Designing a minibinder against a Bacteroidota HEAT repeat protein

The target is a HEAT repeat protein from Bacteroidota, possibly a single domain of it.

Target sequence: MCIDKVLSDIIAIKNGFQHILDGADGILSTYSKEQCFEFALELFKHEAYQARMLATTVLGRLATTNDDALYFLKEQVSTDENWRVQEMLAKAFDEVCKRRGYEMSLSLIEEWINDDNRM

Starting binder sequence: MKTPREAQKERLAAFVEEYLGLEELSAEEFRSLFRELLEMIKEAHENGIDSSQIFYVLLAAYRRYRRRR

Folding the sequences together gives this model.
């Protein structure tokens, strides 16, 4: 499985998100978690919103156990202006909340607010 | 009688209409908004309801809050 092939296939499709989910599943099943994290960071630099959606999906799956992925979602992906990327981010945080537990997720969001208010 | 899913959609819609139309929010007001959204997420999980739409609104509120700073 080649990342460039996955990317070219998803960019050709303008609507829906199932092709993004399928691409993410392919990447996550082919590469180590560490490789997937590095690929996702590179994909998020791409100008195509589909590439950034793919990156967000991969990061969301990793963020259930990887705090660096969660931090990137919070700090970088959260600022993306594309509404499809933001929908993907919302799905990612919902999954993280389900997997890590409600109380931990609430603590993270509260710290998010408190960090932003340190002025 | 409304299902939990229907009740959640109505509460979220009312929240969006009331709060995302506001021009400015104090830090205290924004914290209150966040806490209300977090309670909705808790309720959704307790009722087995998907909470991704609530997270979408939460993230939108957060971006709006950050942008004003």
């Amino acid at each position: 499985m080649c990342i460039d092939k996955v990317l070219s296939d998803i960019i050709a499709i303008k609507n829906g998100f199932q092709h993004i989910l399928d691409g993410a599943d392919g990447i996550l099943s082919t590469y180590s978690k560490e490789q997937c994290f590095e690929f996702a960071l590179e994909l998020f630099k791409h100008e195509a919103y589909q590439a950034r959606m793919l990156a967000t999906t991969v990061l969301g799956r990793l963020a259930t156990t990887n705090d660096d992925a969660l931090y990137f979602l919070k700090e970088q992906v959260s600022t993306d202006e594309n509404w499809r990327v933001q929908e993907m981010l919302a799905k990612a945080f919902d999954e993280v909340c389900k997997r890590r537990g409600y109380e931990m997720s609430l603590s993270l969001i509260e710290e998010w607010i408190n960090d932003d208010n340190r002025m | 009688m409304k299902t939990p899913r229907e009740a959640q959609k109505e509460r979220l819609a009312a929240f969006v209409e009331e709060y995302l139309g506001l021009e400015e929010l104090s830090a205290e007001e924004f914290r209150s908004l966040f806490r209300e959204l977090l309670e909705m997420i808790k309720e959704a999980h307790e009722n087995g309801i998907d909470s991704s739409q609530i997270f979408y609104v939460l993230l939108a509120a957060y971006r709006r809050y950050r942008r004003r700073r």

All structures and effects described here are computed predictions, not measurements.

The first variant is Y62F, compared with the starting design as the reference. Binder Y62 rests against target W112. Upon this substitution, the complex is predicted to form about as readily. Phenylalanine keeps the W112 contact, which suggests that the tyrosine hydroxyl contributes little. The reference stays.

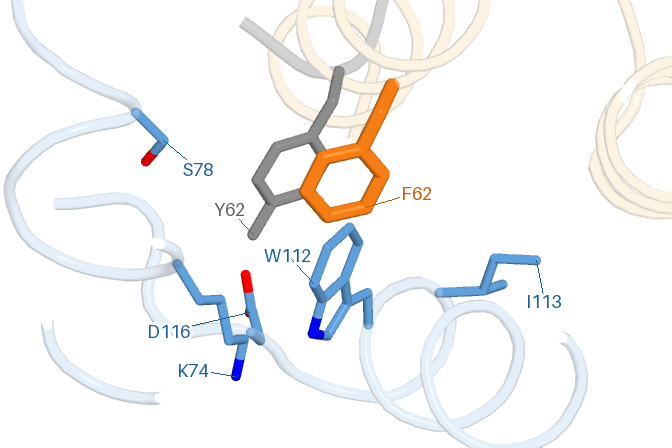
Y62F near target K74, S78, W112, I113 and D116, with the old side chain gray, the new one orange and target residues blue. Each close-up shows one of several predicted models, with close polar atoms joined by dashes; the description keeps to bonds found in a majority of the models.

Next comes K42L/Y56W. Binder K42 lies against target Y102, and binder Y56 spans target Q86, E87 and A90. In the prediction, this pair looks like a step backward and is dropped. L42 still touches Y102, but W56 retains only E87. The larger ring may fit this patch less well, although losing the lysine could also matter.

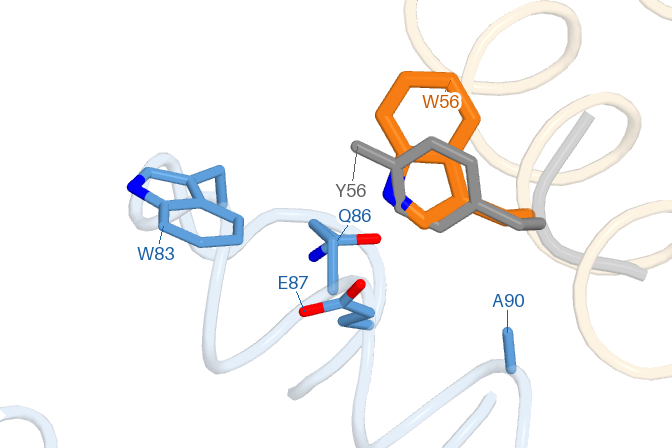
Y56W with target W83, Q86, E87 and A90.

In F34M/L38T/S51N/L59K, the original F34 touches target I109 and I113, while L38 meets target L106 and I109 and makes a backbone hydrogen bond with Y102. Binder S51 hydrogen-bonds to target D94, and binder L59 sits on target L89, A90 and F93. The takeaway is that predicted binding deteriorates sharply, and the variant is discarded. No reliable bound arrangement emerges. A charged lysine and a polar threonine facing hydrophobic surfaces are plausible causes, but neither is tested alone.

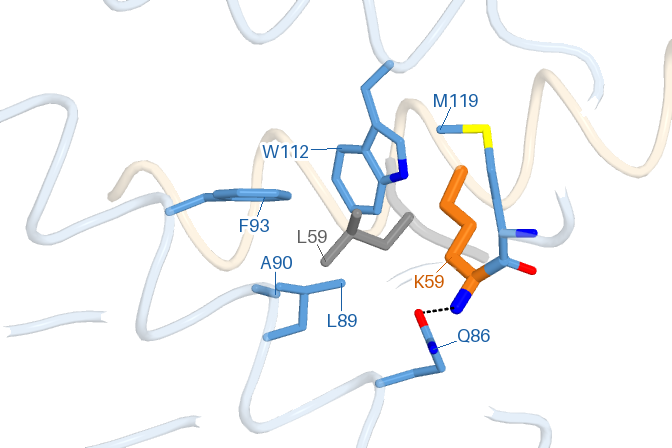
L59K with target Q86, L89, A90, F93, W112 and M119.

F34Y/S51Q again changes the binder's ring against target I109 and I113 and its hydrogen bond to target D94. Here, predicted binding suffers badly, so the reference stays. The model cannot place the binder with confidence. The added hydroxyl may be awkward among isoleucines, or glutamine may be too long to replace serine.

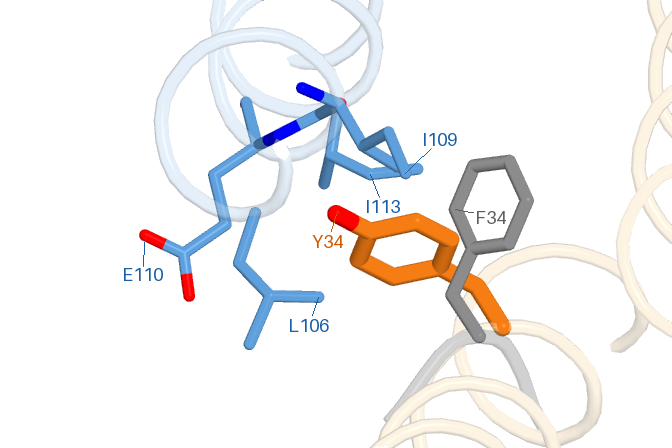
F34Y with target L106, I109, E110 and I113.

Y65R replaces a binder tyrosine that leans on target D116. Upon this change, the modelled complex forms about as readily, and the substitution is not kept. The arginine hydrogen-bonds to target N117, perhaps trading one modest contact for another.

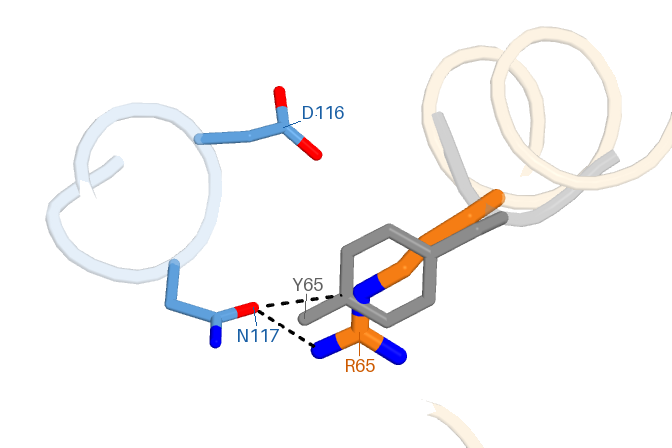
Y65R with target D116 and N117.

In F30Y/R35Y, binder F30 has no lasting contact with the target, while binder R35 forms a salt bridge with target E110. This variant looks like an improvement in the prediction and becomes the reference. Y35 hydrogen-bonds to E110 and also lies against target L106, E110 and I113, whereas Y30 still makes no consistent contact. A ring that covers hydrophobic surface while keeping a polar partner is an appealing explanation, but the credit belongs to the pair.

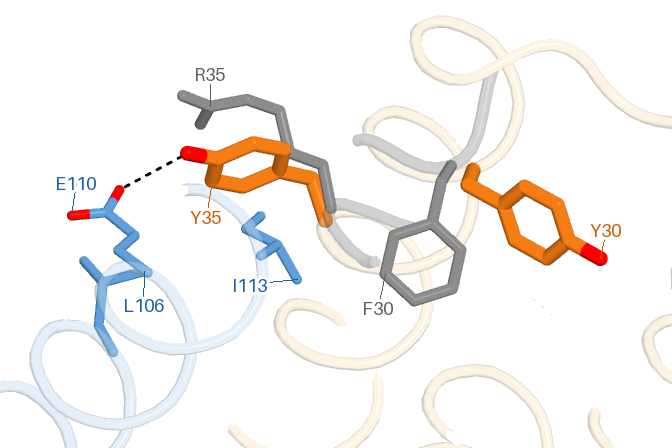
R35Y and F30Y, with target L106, E110 and I113.

I41V/S52V/Q53A/Y62R follows. Binder I41 grazes target C97, S52 touches target K91 and D94, Q53 has no regular partner, and Y62 rests on target W112. The upshot is that predicted binding improves, and all four substitutions enter the reference. V41 meets target Y102, V52 adds target A90, and A53 remains unengaged. R62 keeps W112 while gaining a salt bridge to target E75 and a hydrogen bond to the backbone of target K74. Arginine can lie along a ring and still reach an acid, which may help, though the valines could contribute too.

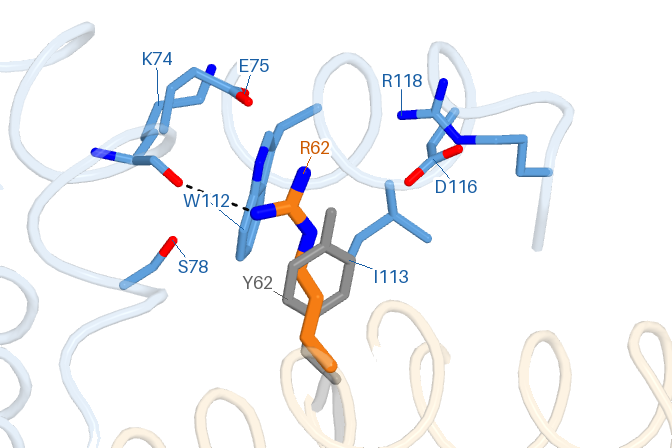
Y62R with target K74, E75, S78, W112, I113, D116 and R118.

In A27Q/F55M/R63M/Y65Q, binder A27 and Y65 currently have no steady partners. Binder F55 covers target A90, F93, D94, C97 and I109, and binder R63 touches target S78 and hydrogen-bonds to Q86. With this combination, computed binding suffers greatly, and the reference is unchanged. The complex has no dependable geometry. Losing the broad F55 ring or the R63 hydrogen bond seems the likeliest cause.

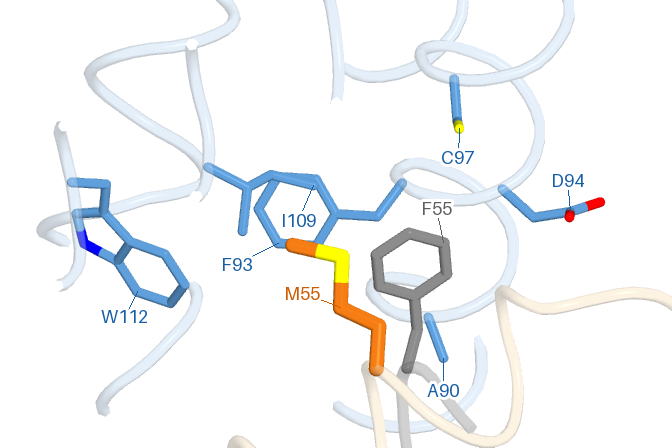
F55M with target A90, F93, D94, C97, I109 and W112, with the variant laid onto the earlier design's pose.

L38N/K42L/R62Y/R63L alters binder L38, against target L106 and I109, and K42, against target Y102. It also replaces the arginines that reach target E75 and Q86. Upon these substitutions, the complex is predicted to form far less readily, and none is kept. The binder's placement becomes uncertain. Asparagine probably suits the hydrophobic patch poorly, and removing three positive charges may hurt beside an acidic surface, but the effects cannot be separated.

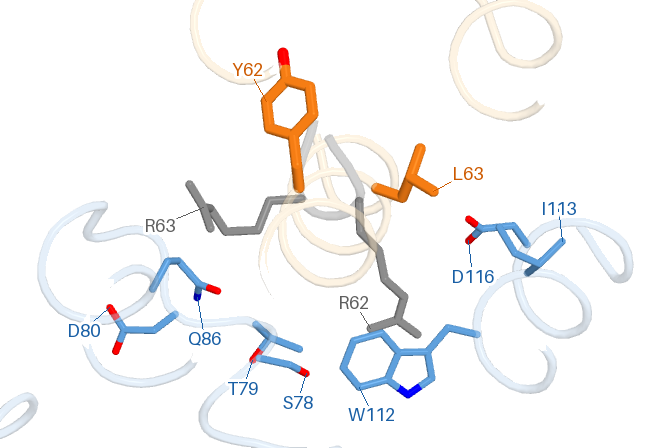
R62Y and R63L with target S78, T79, D80, Q86, W112, I113 and D116.

A27M lengthens a binder residue that has no persistent target contact. In the model it looks like a wash, so alanine stays. Methionine finds no stable partner either, which probably explains the indifference.

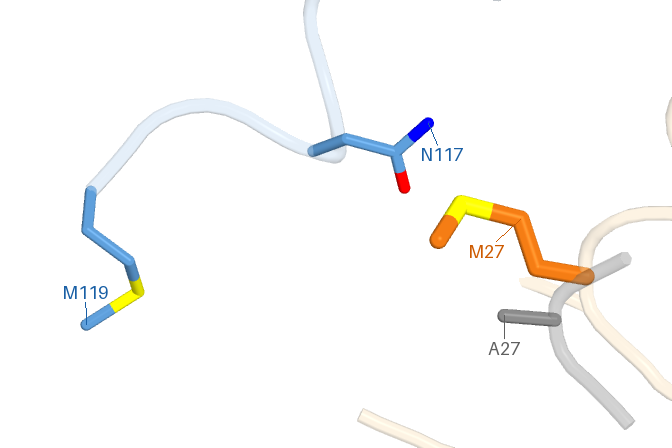
A27M with target N117 and M119.

L58A shortens a binder leucine that, in the current reference, makes no steady contact with the target. The takeaway is that predicted binding improves, and this variant becomes the reference. A58 touches target W112, as do binder F34 and Y30, and Y30 also hydrogen-bonds to its backbone. Some contacts go, including binder Y35 against target E110 and binder K42 against target Y102. The smaller side chain seems to make room for the tryptophan, letting the surrounding binder residues settle around it.

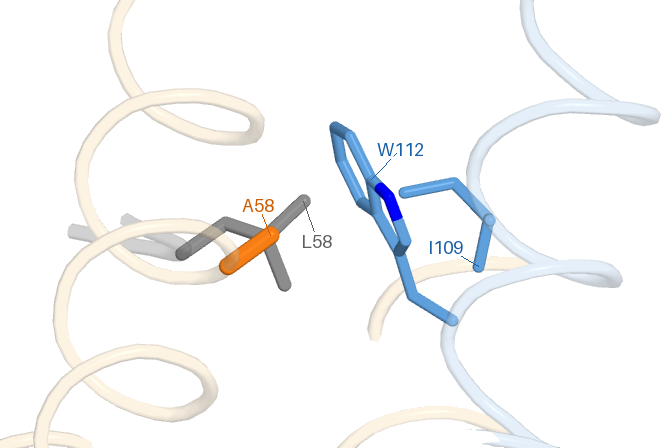
L58A with target I109 and W112.

R31K changes a binder arginine that now forms a salt bridge with target D116. As for predicted binding, it is essentially unaffected, and the reference stands. Lysine keeps the charge but only brushes target I113, suggesting that this particular bridge is dispensable.

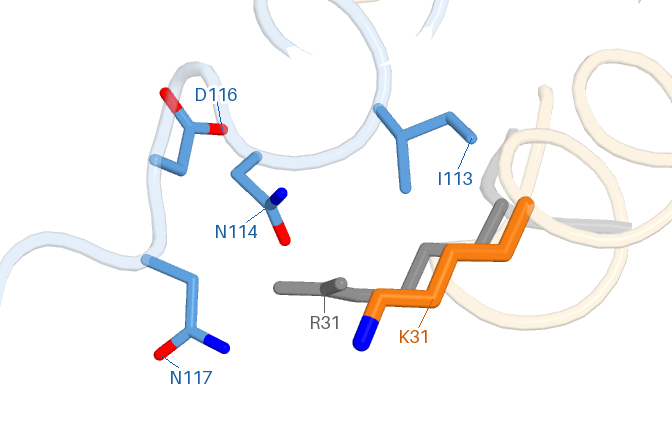
R31K with target I113, N114, D116 and N117.

R31G/Y35D/V41T/R67M replaces binder R31 and R67, which form salt bridges with target D116 and E81, along with Y35 on target I113 and V41 on target S105. Upon these changes, the modelled complex forms much less readily, and the variant is set aside. G31 loses contact, D35 and M67 only skim their old partners, and T41 meets target L106. Lost charge pairing and reduced hydrophobic cover may add up, and glycine could also destabilize the helix.

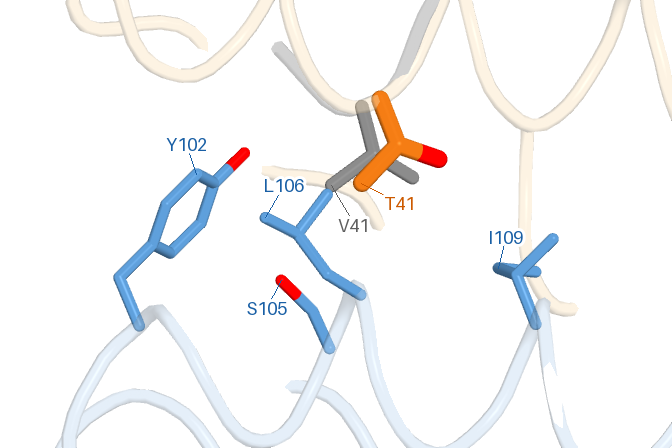
V41T with target Y102, S105, L106 and I109.

Y35F removes the hydroxyl from a binder ring lying on target I113. Its predicted effect looks like a wash, and tyrosine is retained. Phenylalanine makes the same contact, so at this stage the ring appears to be the useful part.

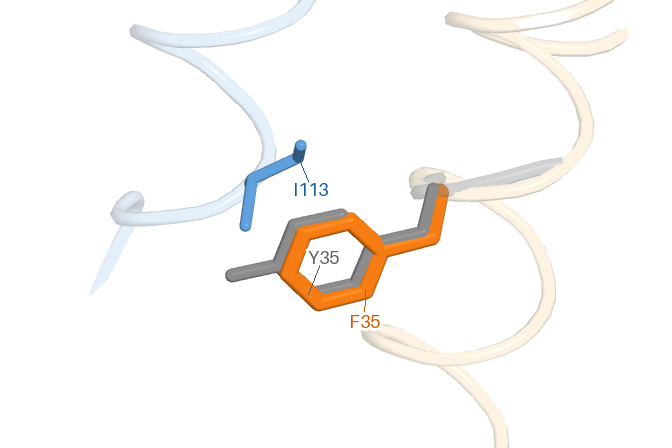
Y35F with target I113.

In A27V/R31K, binder A27 now just grazes target D116, the salt bridge partner of binder R31. The result is that predicted binding deteriorates, and the pair is dropped. V27 has no steady contact, K31 lies on target I113, and binder Y65 loses D116. Because R31K alone is tolerated, suspicion falls on valine or the combination. Methionine at 27 is neutral in an earlier reference, so size alone is a doubtful explanation, and the contacts do not settle it.

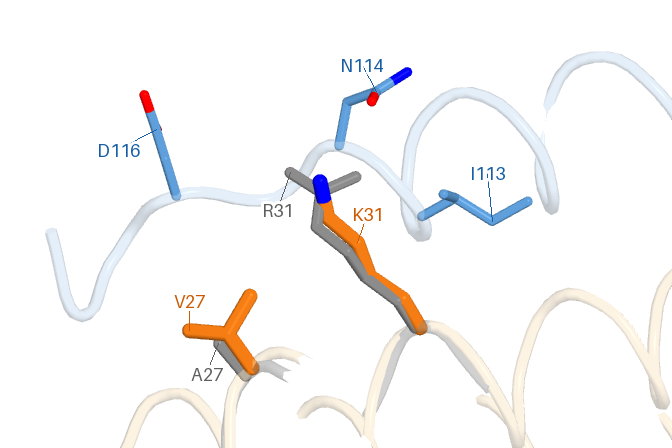
R31K and A27V with target I113, N114 and D116.

V41A trims the binder valine that rests against target S105. On this change, predicted binding suffers severely, so valine stays. Alanine makes only glancing contact with target Y102 and I109, and binder Y30 no longer rests on target W112. Valine probably fills space that helps seat the helix, a job that isoleucine may also have done earlier.

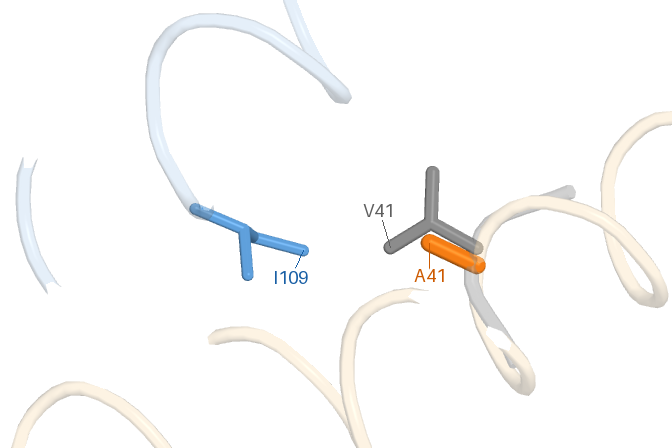
V41A with target I109, with the old binder laid onto the new pose.

The best design overall carries F30Y/R35Y/I41V/S52V/Q53A/L58A/Y62R. It is predicted to bind far better than the starting design, with a confidently modelled interface.

Final binder sequence: MKTPREAQKERLAAFVEEYLGLEELSAEEYRSLFYELLEMVKEAHENGIDSVAIFYVALAARRRYRRRR

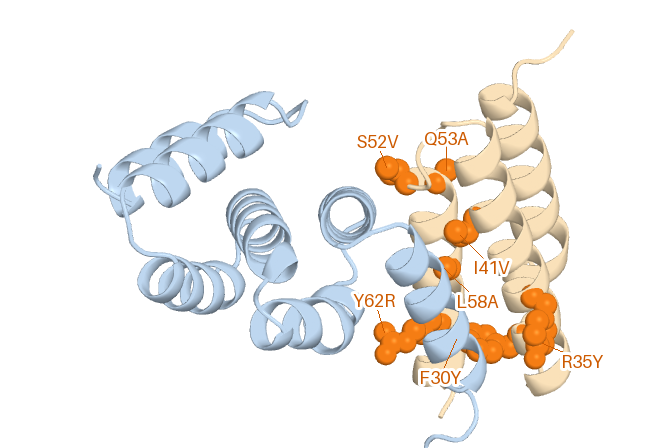
The whole final complex, with the target pale blue, the binder pale orange and side chains that differ from the start as orange spheres.

The predictions favor a hydrophobic center on this target. Binder F55 and L59 cover the patch around target A90 and F93, with V52 and Y56 alongside, while binder L38 covers target L106 and I109. Binder Y30 and F34 meet target W112 and I113, and either tyrosine or phenylalanine serves at binder position 35. The clearest lessons on size come from single substitutions: alanine is favored over leucine at binder position 58, beside W112, but valine is strongly favored over alanine at 41.

Around that center, the favored design offers arginines to acidic and polar groups. Binder R62 and R66 pair with target E75 and D115, R67 pairs with target E81, and R63 hydrogen-bonds to target Q86. Binder positions 31 and 65 tolerate the single changes tried.

The predictions argue against polar or charged replacements at binder positions 35, 38 and 59, against disturbing F34, S51, F55 or Y56, and against removing several positive charges at once. These warnings come from combined substitutions, so each is less certain than the lessons at 41 and 58.